Scientist: The target is an HMA domain-containing protein from Mycoplasmatota: MKIAYIKGICCKGCAKELEGIFNNIYGISNVKVSVDDCAVSYDGYVSKRVILEALEGTKYEIEKIVSK

The starting nanobody, numbered sequentially along its chain, is: QVQLQESGGGLEQPGGSLRLSCATSGVLDNLLLIGWYRQAPGKQRELVATFDSDGNRRYADFVEGRFTISRDNAKNTVYLQMNGLRPEDTAVYYCHAIVDDPSTGYIDRYWGQGTQVTVSS

This is the structural model for those sequences.
Amino acid sequence: MKIAYIKGICCKGCAKELEGIFNNIYGISNVKVSVDDCAVSYDGYVSKRVILEALEGTKYEIEKIVSK
Amino acid sequence: QVQLQESGGGLEQPGGSLRLSCATSGVLDNLLLIGWYRQAPGKQRELVATFDSDGNRRYADFVEGRFTISRDNAKNTVYLQMNGLRPEDTAVYYCHAIVDDPSTGYIDRYWGQGTQVTVSS
């Protein structure tokens, strides 16, 4: 399990948008977005570069990714 | 901790050329992405050209083969060669680096101060 801390998550609409973006990344599963924690949790082995590219052009910016 | 300094901007005629330089404050370990973004007045900042961590280059569609990104690792410098300049290329051009810190898990983002490119109509 990985947790991506993401700047720009402000509401449930942001959470749904991020859930959609992460679910479209090949190799990612079990996506859960927390507005209160400003974070997305997920399973899968996907490089940080692939996630950065998926967020290009959006207001969302990864600050930190940790493994649990 | 990383400093980025752009240079090489200026005023040019349509069809002209400029070479932008971005000097970095040393070797950028754990680089995820480095390259160039631009922002014209009243517009959002947009990607122009980048290197990723595997050395692959990415260009925005509007570049249409006119710009070339390159690196000189001995000088810790990234370049943008801009040919076939158009008035719509007028913008502030920013050097941008994204660096991974694997000890903390943080992704650090750095921007230069920008260099103005103006193409007369």

Colleague: All the structures and outcomes here come from computational predictions of the interface, not from measurements.

Scientist: Binder Y106, in CDR3, rests against target K64. Would the Y106R design be predicted to bind more weakly than the start, or more strongly?

Colleague: More weakly, most likely. No reliable pose emerges. Trading a packed ring for a positive charge beside lysine is probably costly in this setting.

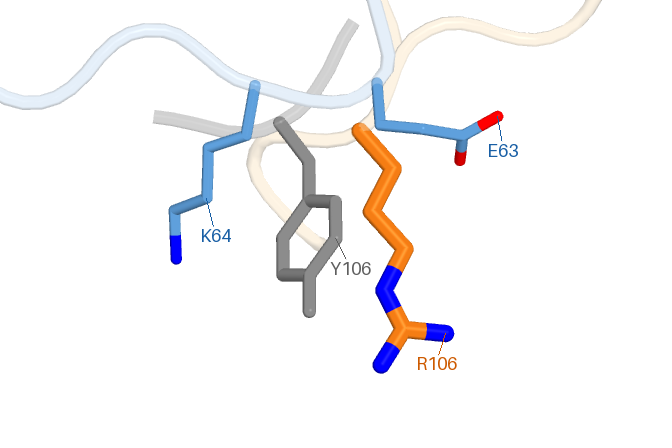
Y106R near target E63 and K64, with the old side chain gray, the new one orange and target residues blue. Throughout, dashed lines are the polar contacts of just the one model drawn; the discussion ignores those that don't recur across predictions.

Scientist: CDR3's I107 packs against target I62 and makes a backbone-to-backbone hydrogen bond with E63. Would I107H help or hurt?

Colleague: Hurt, by prediction, and the binder's placement becomes uncertain. A polar ring may be a poor partner for the hydrophobic I62 on this target strand.

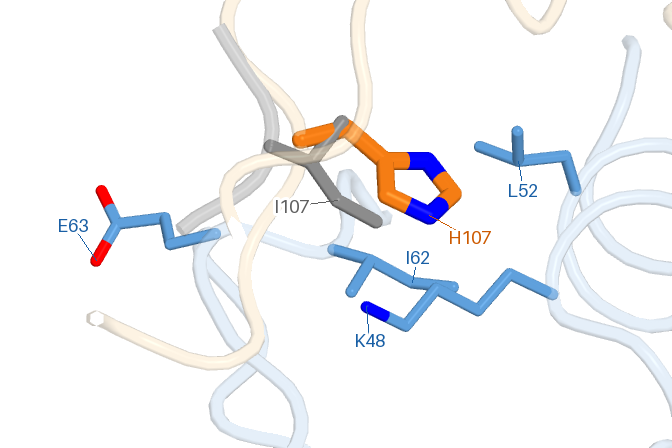
I107H overlaid on the earlier pose, with target K48, L52, I62 and E63.

Scientist: L32 in CDR1 touches K48 and L52 on the target helix. If we introduce L32I, should we expect improvement?

Colleague: No, expect no meaningful change. Isoleucine keeps both contacts and adds target R49, but apparently does much the same hydrophobic job. The start remains the incumbent.

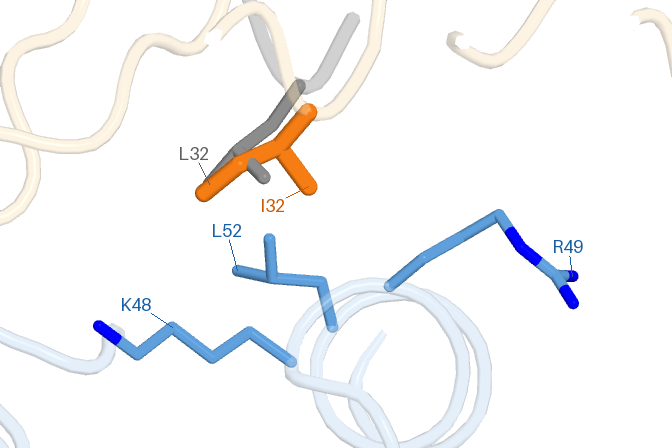
L32I beside target K48, R49 and L52.

Scientist: CDR2's S53 has no consistent target contact. Does S53G improve predicted binding?

Colleague: No, it stays about the same. Glycine makes no steady contact either, so there seems little to gain or lose. Serine stays.

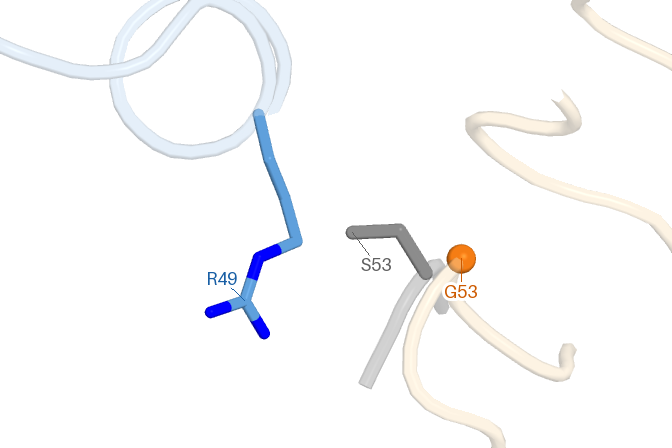
S53G near target R49.

Scientist: Take S53D, T104I and G105D together. In CDR3, T104 grazes target K64, and G105 hydrogen-bonds to target I65, backbone to backbone. Is predicted binding weaker or stronger than the incumbent's?

Colleague: Weaker, most likely, with no dependable pose. Losing glycine's flexibility might disturb the loop, but any of the three mutations could be responsible.

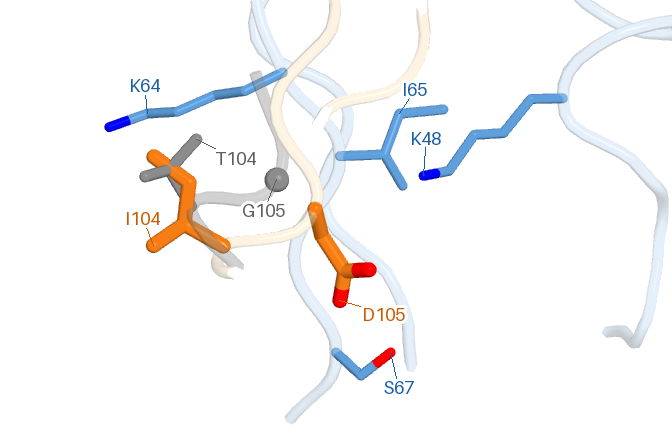
G105D and T104I with target K48, K64, I65 and S67.

Scientist: Consider D52S, Y106R and R109Y. CDR2's D52 forms a salt bridge with target R49 but lies near the like-charged E53. Binder Y106 touches target K64, while CDR3's R109 contacts target E61 and hydrogen-bonds to I62's backbone. Would the set help or hurt?

Colleague: Help, by prediction, and it becomes the incumbent. Binder Y109 keeps arginine's contacts and adds packing against target I62. Binder S52 still touches target R49, without the salt bridge or the repulsion, and binder L33 gains target L52, E53 and E56.

These gains may outweigh binder R106's charge beside target K64 and the lost hydrogen bonds from binder Y37 and G105. No single mutation can take the credit, and Y106R alone is unfavorable.

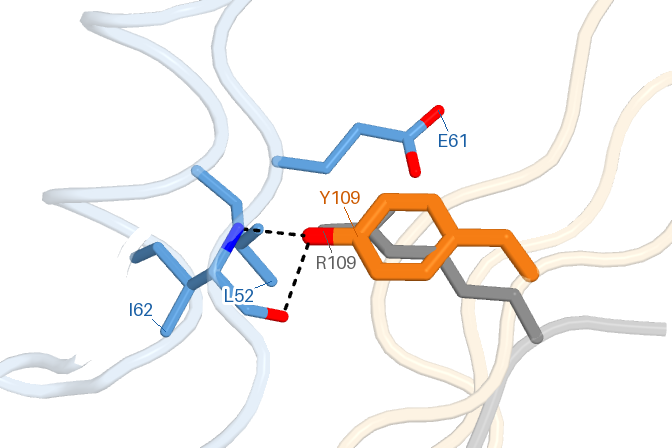
R109Y beside target L52, E61 and I62.

Scientist: Binder S52 now touches target R49, CDR3's I98 meets target L52, and binder I107 contacts target K48, I62 and E63. With S52F, I98V and I107L, should we expect improvement?

Colleague: No, expect little change, so none is kept. Binder F52 meets target E53 instead, V98 retains target L52, and L107 retains target I62 and the E63 backbone bond. The conservative swaps may preserve enough packing, or opposing effects may cancel.

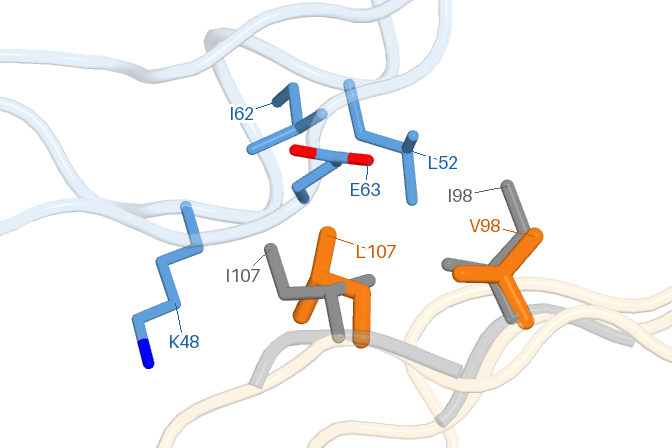
I107L and I98V with target K48, L52, I62 and E63.

Scientist: CDR1's L33 lies against target L52, E53 and E56. Does L33G improve predicted binding?

Colleague: No, it is expected to bind far worse, and no clear pose emerges. Removing the side chain probably leaves a gap against the helix and may loosen CDR1.

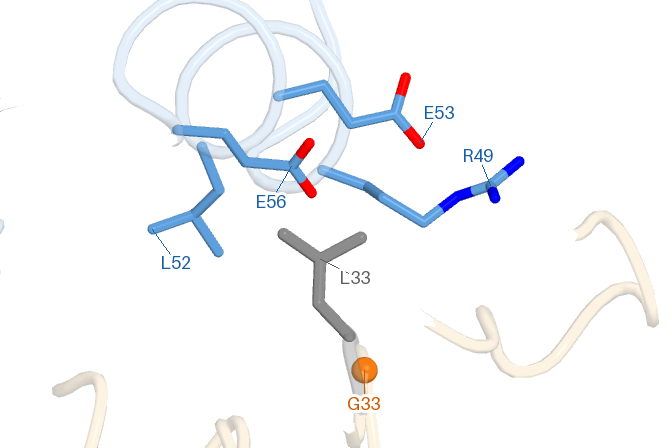
L33G with target R49, L52, E53 and E56.

Scientist: Binder L32 and I98 both touch target L52. Would L32I with I98Y be modelled as weaker or stronger?

Colleague: Weaker, most likely. Both still reach target L52, and I32 adds target R49. Despite other gains, binder L33 and T50 lose packing against target E56, as does binder D54 against R49. The bulky tyrosine may shift the fit, although this pair doesn't isolate it.

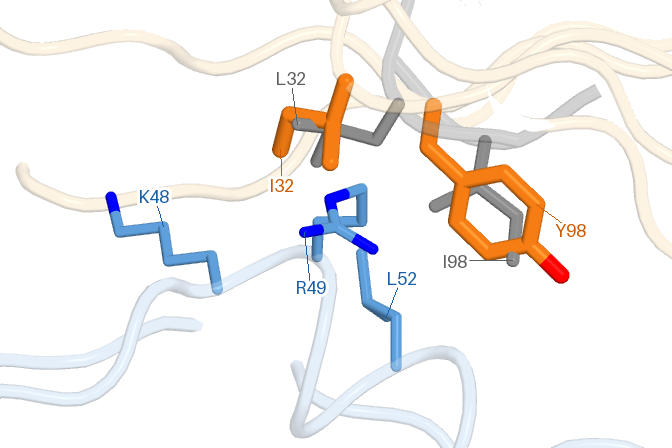
L32I and I98Y beside target K48, R49 and L52.

Scientist: CDR2's D54 forms a salt bridge with target R49, while binder I107 sits against target K48 and I62 and bonds to E63's backbone. Would D54N with I107R help or hurt?

Colleague: Hurt badly, the prediction says, leaving no trustworthy pose. Asparagine gives up the charge that pairs with target R49, and arginine brings a positive charge toward target K48. Either could matter.

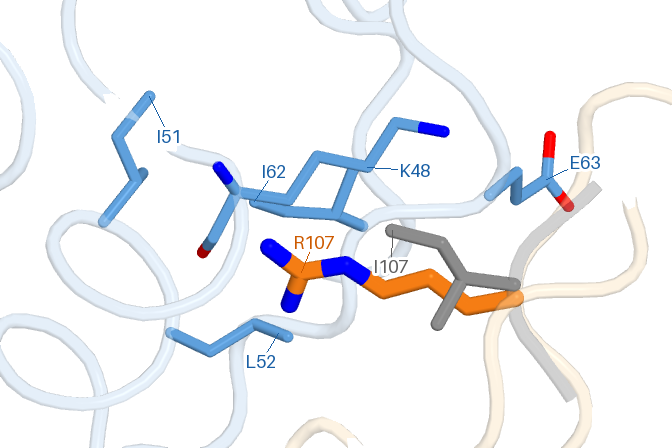
I107R overlaid on the earlier pose, with target K48, I51, L52, I62 and E63.

Scientist: What about L32E, S52K and I107R? The original residues meet the target at L52, at R49, and at K48, I62 and E63, respectively. Should we expect improvement?

Colleague: No, expect a steep decline, again without a settled pose. Plausibly, charges suit the two hydrophobic positions poorly and lysine repels target R49, but their shares can't be separated.

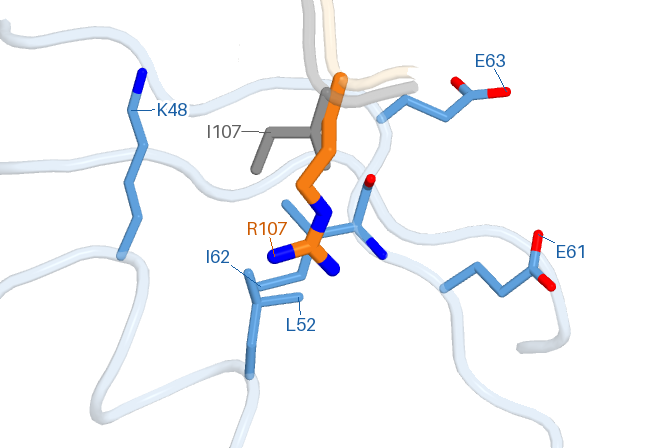
I107R placed on the earlier pose, near target K48, L52, E61, I62 and E63.

Scientist: Binder L33 covers target L52, E53 and E56, while binder G105 only brushes target K64. Does L33I with G105D improve predicted binding?

Colleague: Yes, it goes up, and both join the incumbent. Binder I33 has the same partners, while D105 lightly touches target K48, K64 and I65. A better hydrophobic fit or attraction to the lysines could contribute; the contacts don't settle which.

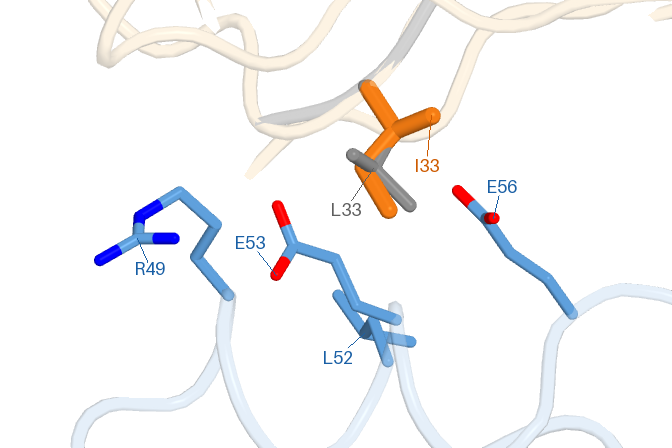
L33I with target R49, L52, E53 and E56.

Scientist: Binder Y109 lies against target E61 and I62 and hydrogen-bonds to I62's backbone. Would Y109E make predicted binding weaker or stronger?

Colleague: Much weaker, most likely. Glutamate still touches target E61 but loses both interactions with I62. That loss and the neighboring negative charges probably outweigh a new contact between binder I107 and target I65.

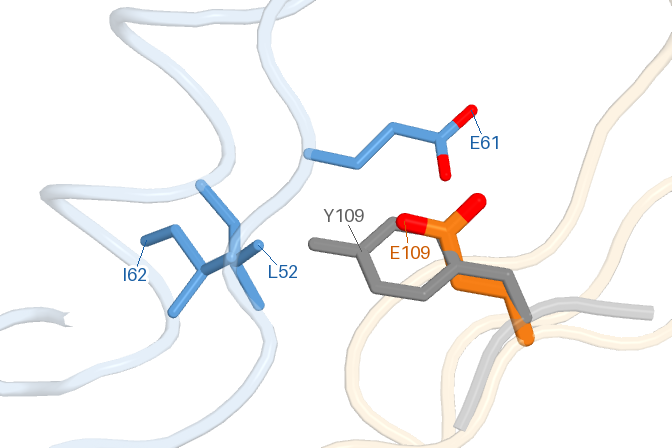
Y109E beside target L52, E61 and I62.

Scientist: Would Y109I, replacing that same tyrosine against the target strand, help or hurt?

Colleague: Hurt greatly, by prediction, and the pose is unresolved. Hydrophobicity alone seems insufficient here; tyrosine's reach, flat ring and hydrogen bonding may all matter.

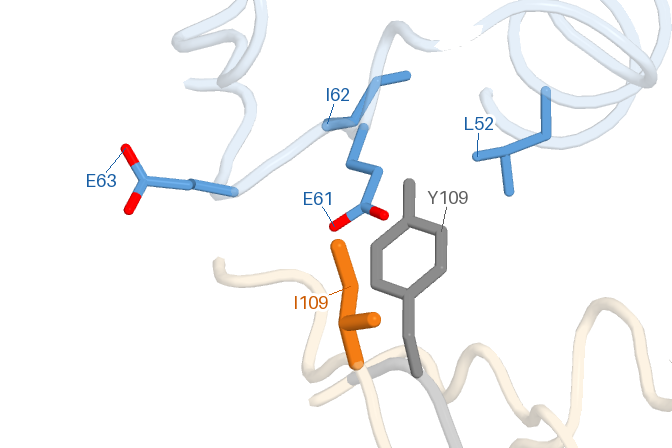
Y109I with target L52, E61, I62 and E63.

Scientist: Binder I33 contacts target L52, E53 and E56, and CDR3's D100 forms a salt bridge with target K48. If we introduce I33H and D100N, should we expect improvement?

Colleague: No, expect roughly a tie, so the incumbent stays. Binder H33 only grazes target E56, and N100 hydrogen-bonds to target K48. Binder T50 and S52 lose contacts, but L31 and L32 gain some on the target helix, which may compensate.

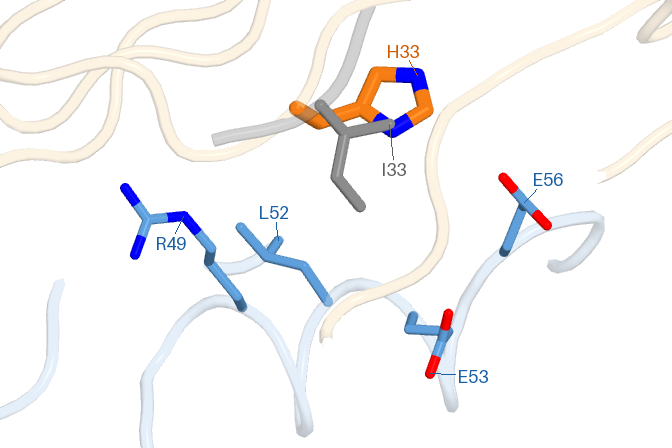
I33H near target R49, L52, E53 and E56.

Scientist: Binder L32 touches target L52, S53 brushes target R49, and D105 skims target K48, K64 and I65. Do L32F, S53G and D105F together improve predicted binding?

Colleague: No, it falls sharply. Binder F32 spreads across target K48, R49 and L52, while G53 and F105 hardly engage. Binder D100 and I107 lose packing against target K48, and S52 against target R49. Crowding by F32 is one possibility, though three mutations leave the cause open.

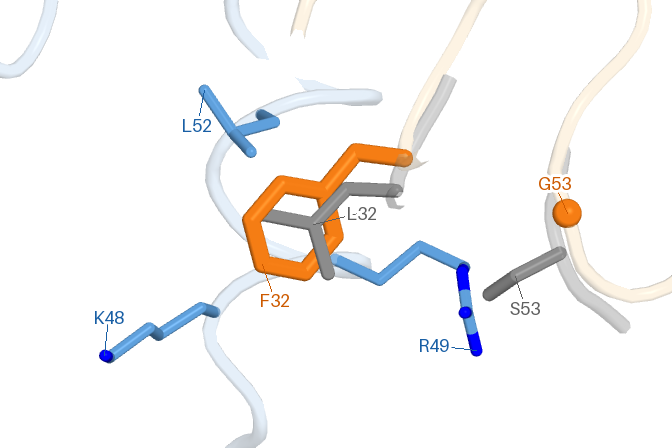
L32F and S53G with target K48, R49 and L52.

Scientist: And S53G alone, where serine just brushes target R49? Is predicted binding weaker or stronger?

Colleague: Probably neither; roughly equal. Glycine is just as peripheral, and a new hydrogen bond from binder L32's backbone to target R49 brings no evident benefit. Serine stays.

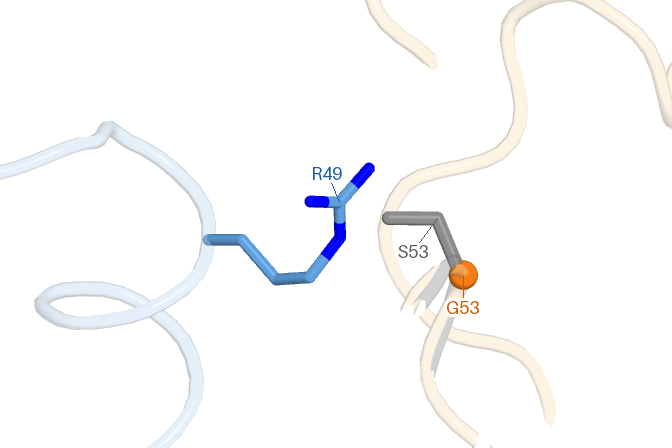
S53G beside target R49.

Scientist: CDR2's N56 makes only glancing contact with target E53. Would N56S help or hurt?

Colleague: Help, according to the prediction, and it joins the incumbent. Serine's own contact is still marginal, but binder R58 gains a salt bridge with target E53, while binder I33 loses target E56. The smaller side chain may give the arginine room to pair.

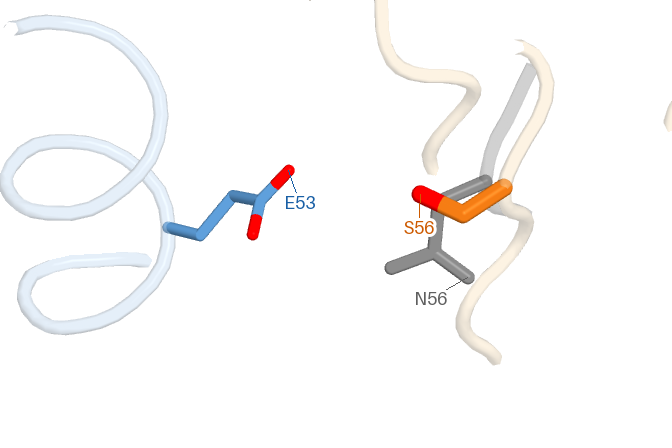
N56S near target E53.

Scientist: Binder L32 still rests on target L52. With L32F alone, should we expect improvement?

Colleague: No, expect a large decline. Phenylalanine adds target K48 and R49, but binder D100 and I107 again lose their packing against K48. The ring probably displaces more useful contacts, which could also explain the earlier triple containing it.

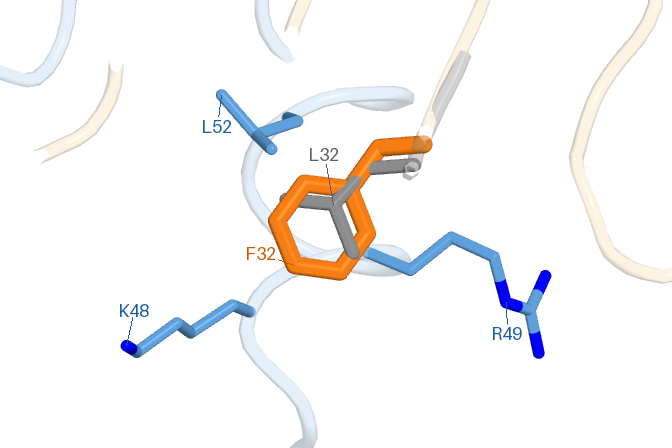
L32F with target K48, R49 and L52.

Scientist: Which design comes out best overall?

Colleague: The one carrying L33I, D52S, N56S, G105D, Y106R and R109Y. It has a confidently modelled interface and is predicted to bind far better than the start: QVQLQESGGGLEQPGGSLRLSCATSGVLDNLLIIGWYRQAPGKQRELVATFSSDGSRRYADFVEGRFTISRDNAKNTVYLQMNGLRPEDTAVYYCHAIVDDPSTDRIDYYWGQGTQVTVSS

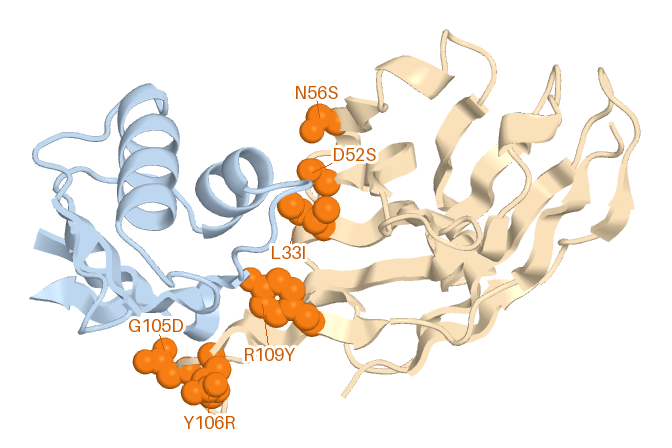
The final complex, with the target pale blue, the binder pale orange and side chains that differ from the start as orange spheres.

Scientist: So what does this target want from a binder?

Colleague: The predictions favor modest aliphatic side chains around target L52, supplied by binder L32, I33 and I98. Along the target strand, they favor an aliphatic residue at binder position 107, packing against I62 and pairing with E63's backbone, and tyrosine at binder position 109 for both packing and a hydrogen bond to I62.

Around that core, they favor complementary polar groups: binder D100 with target K48, D54 with target R49, and R58 with target E53 and E56. Binder S52 and T50 add hydrogen bonds to those glutamates, and a small serine suits binder position 56. There is some latitude, since I33H with D100N is tolerated and binder position 53 accepts glycine.

In the binder, they argue against phenylalanine at 32, glycine at 33, histidine at 107, and glutamate or isoleucine at 109. Arginine at 107 and tyrosine at 98 are also suspect, though seen only in combinations. Extra contacts seem worth little when they cost the packing around target K48.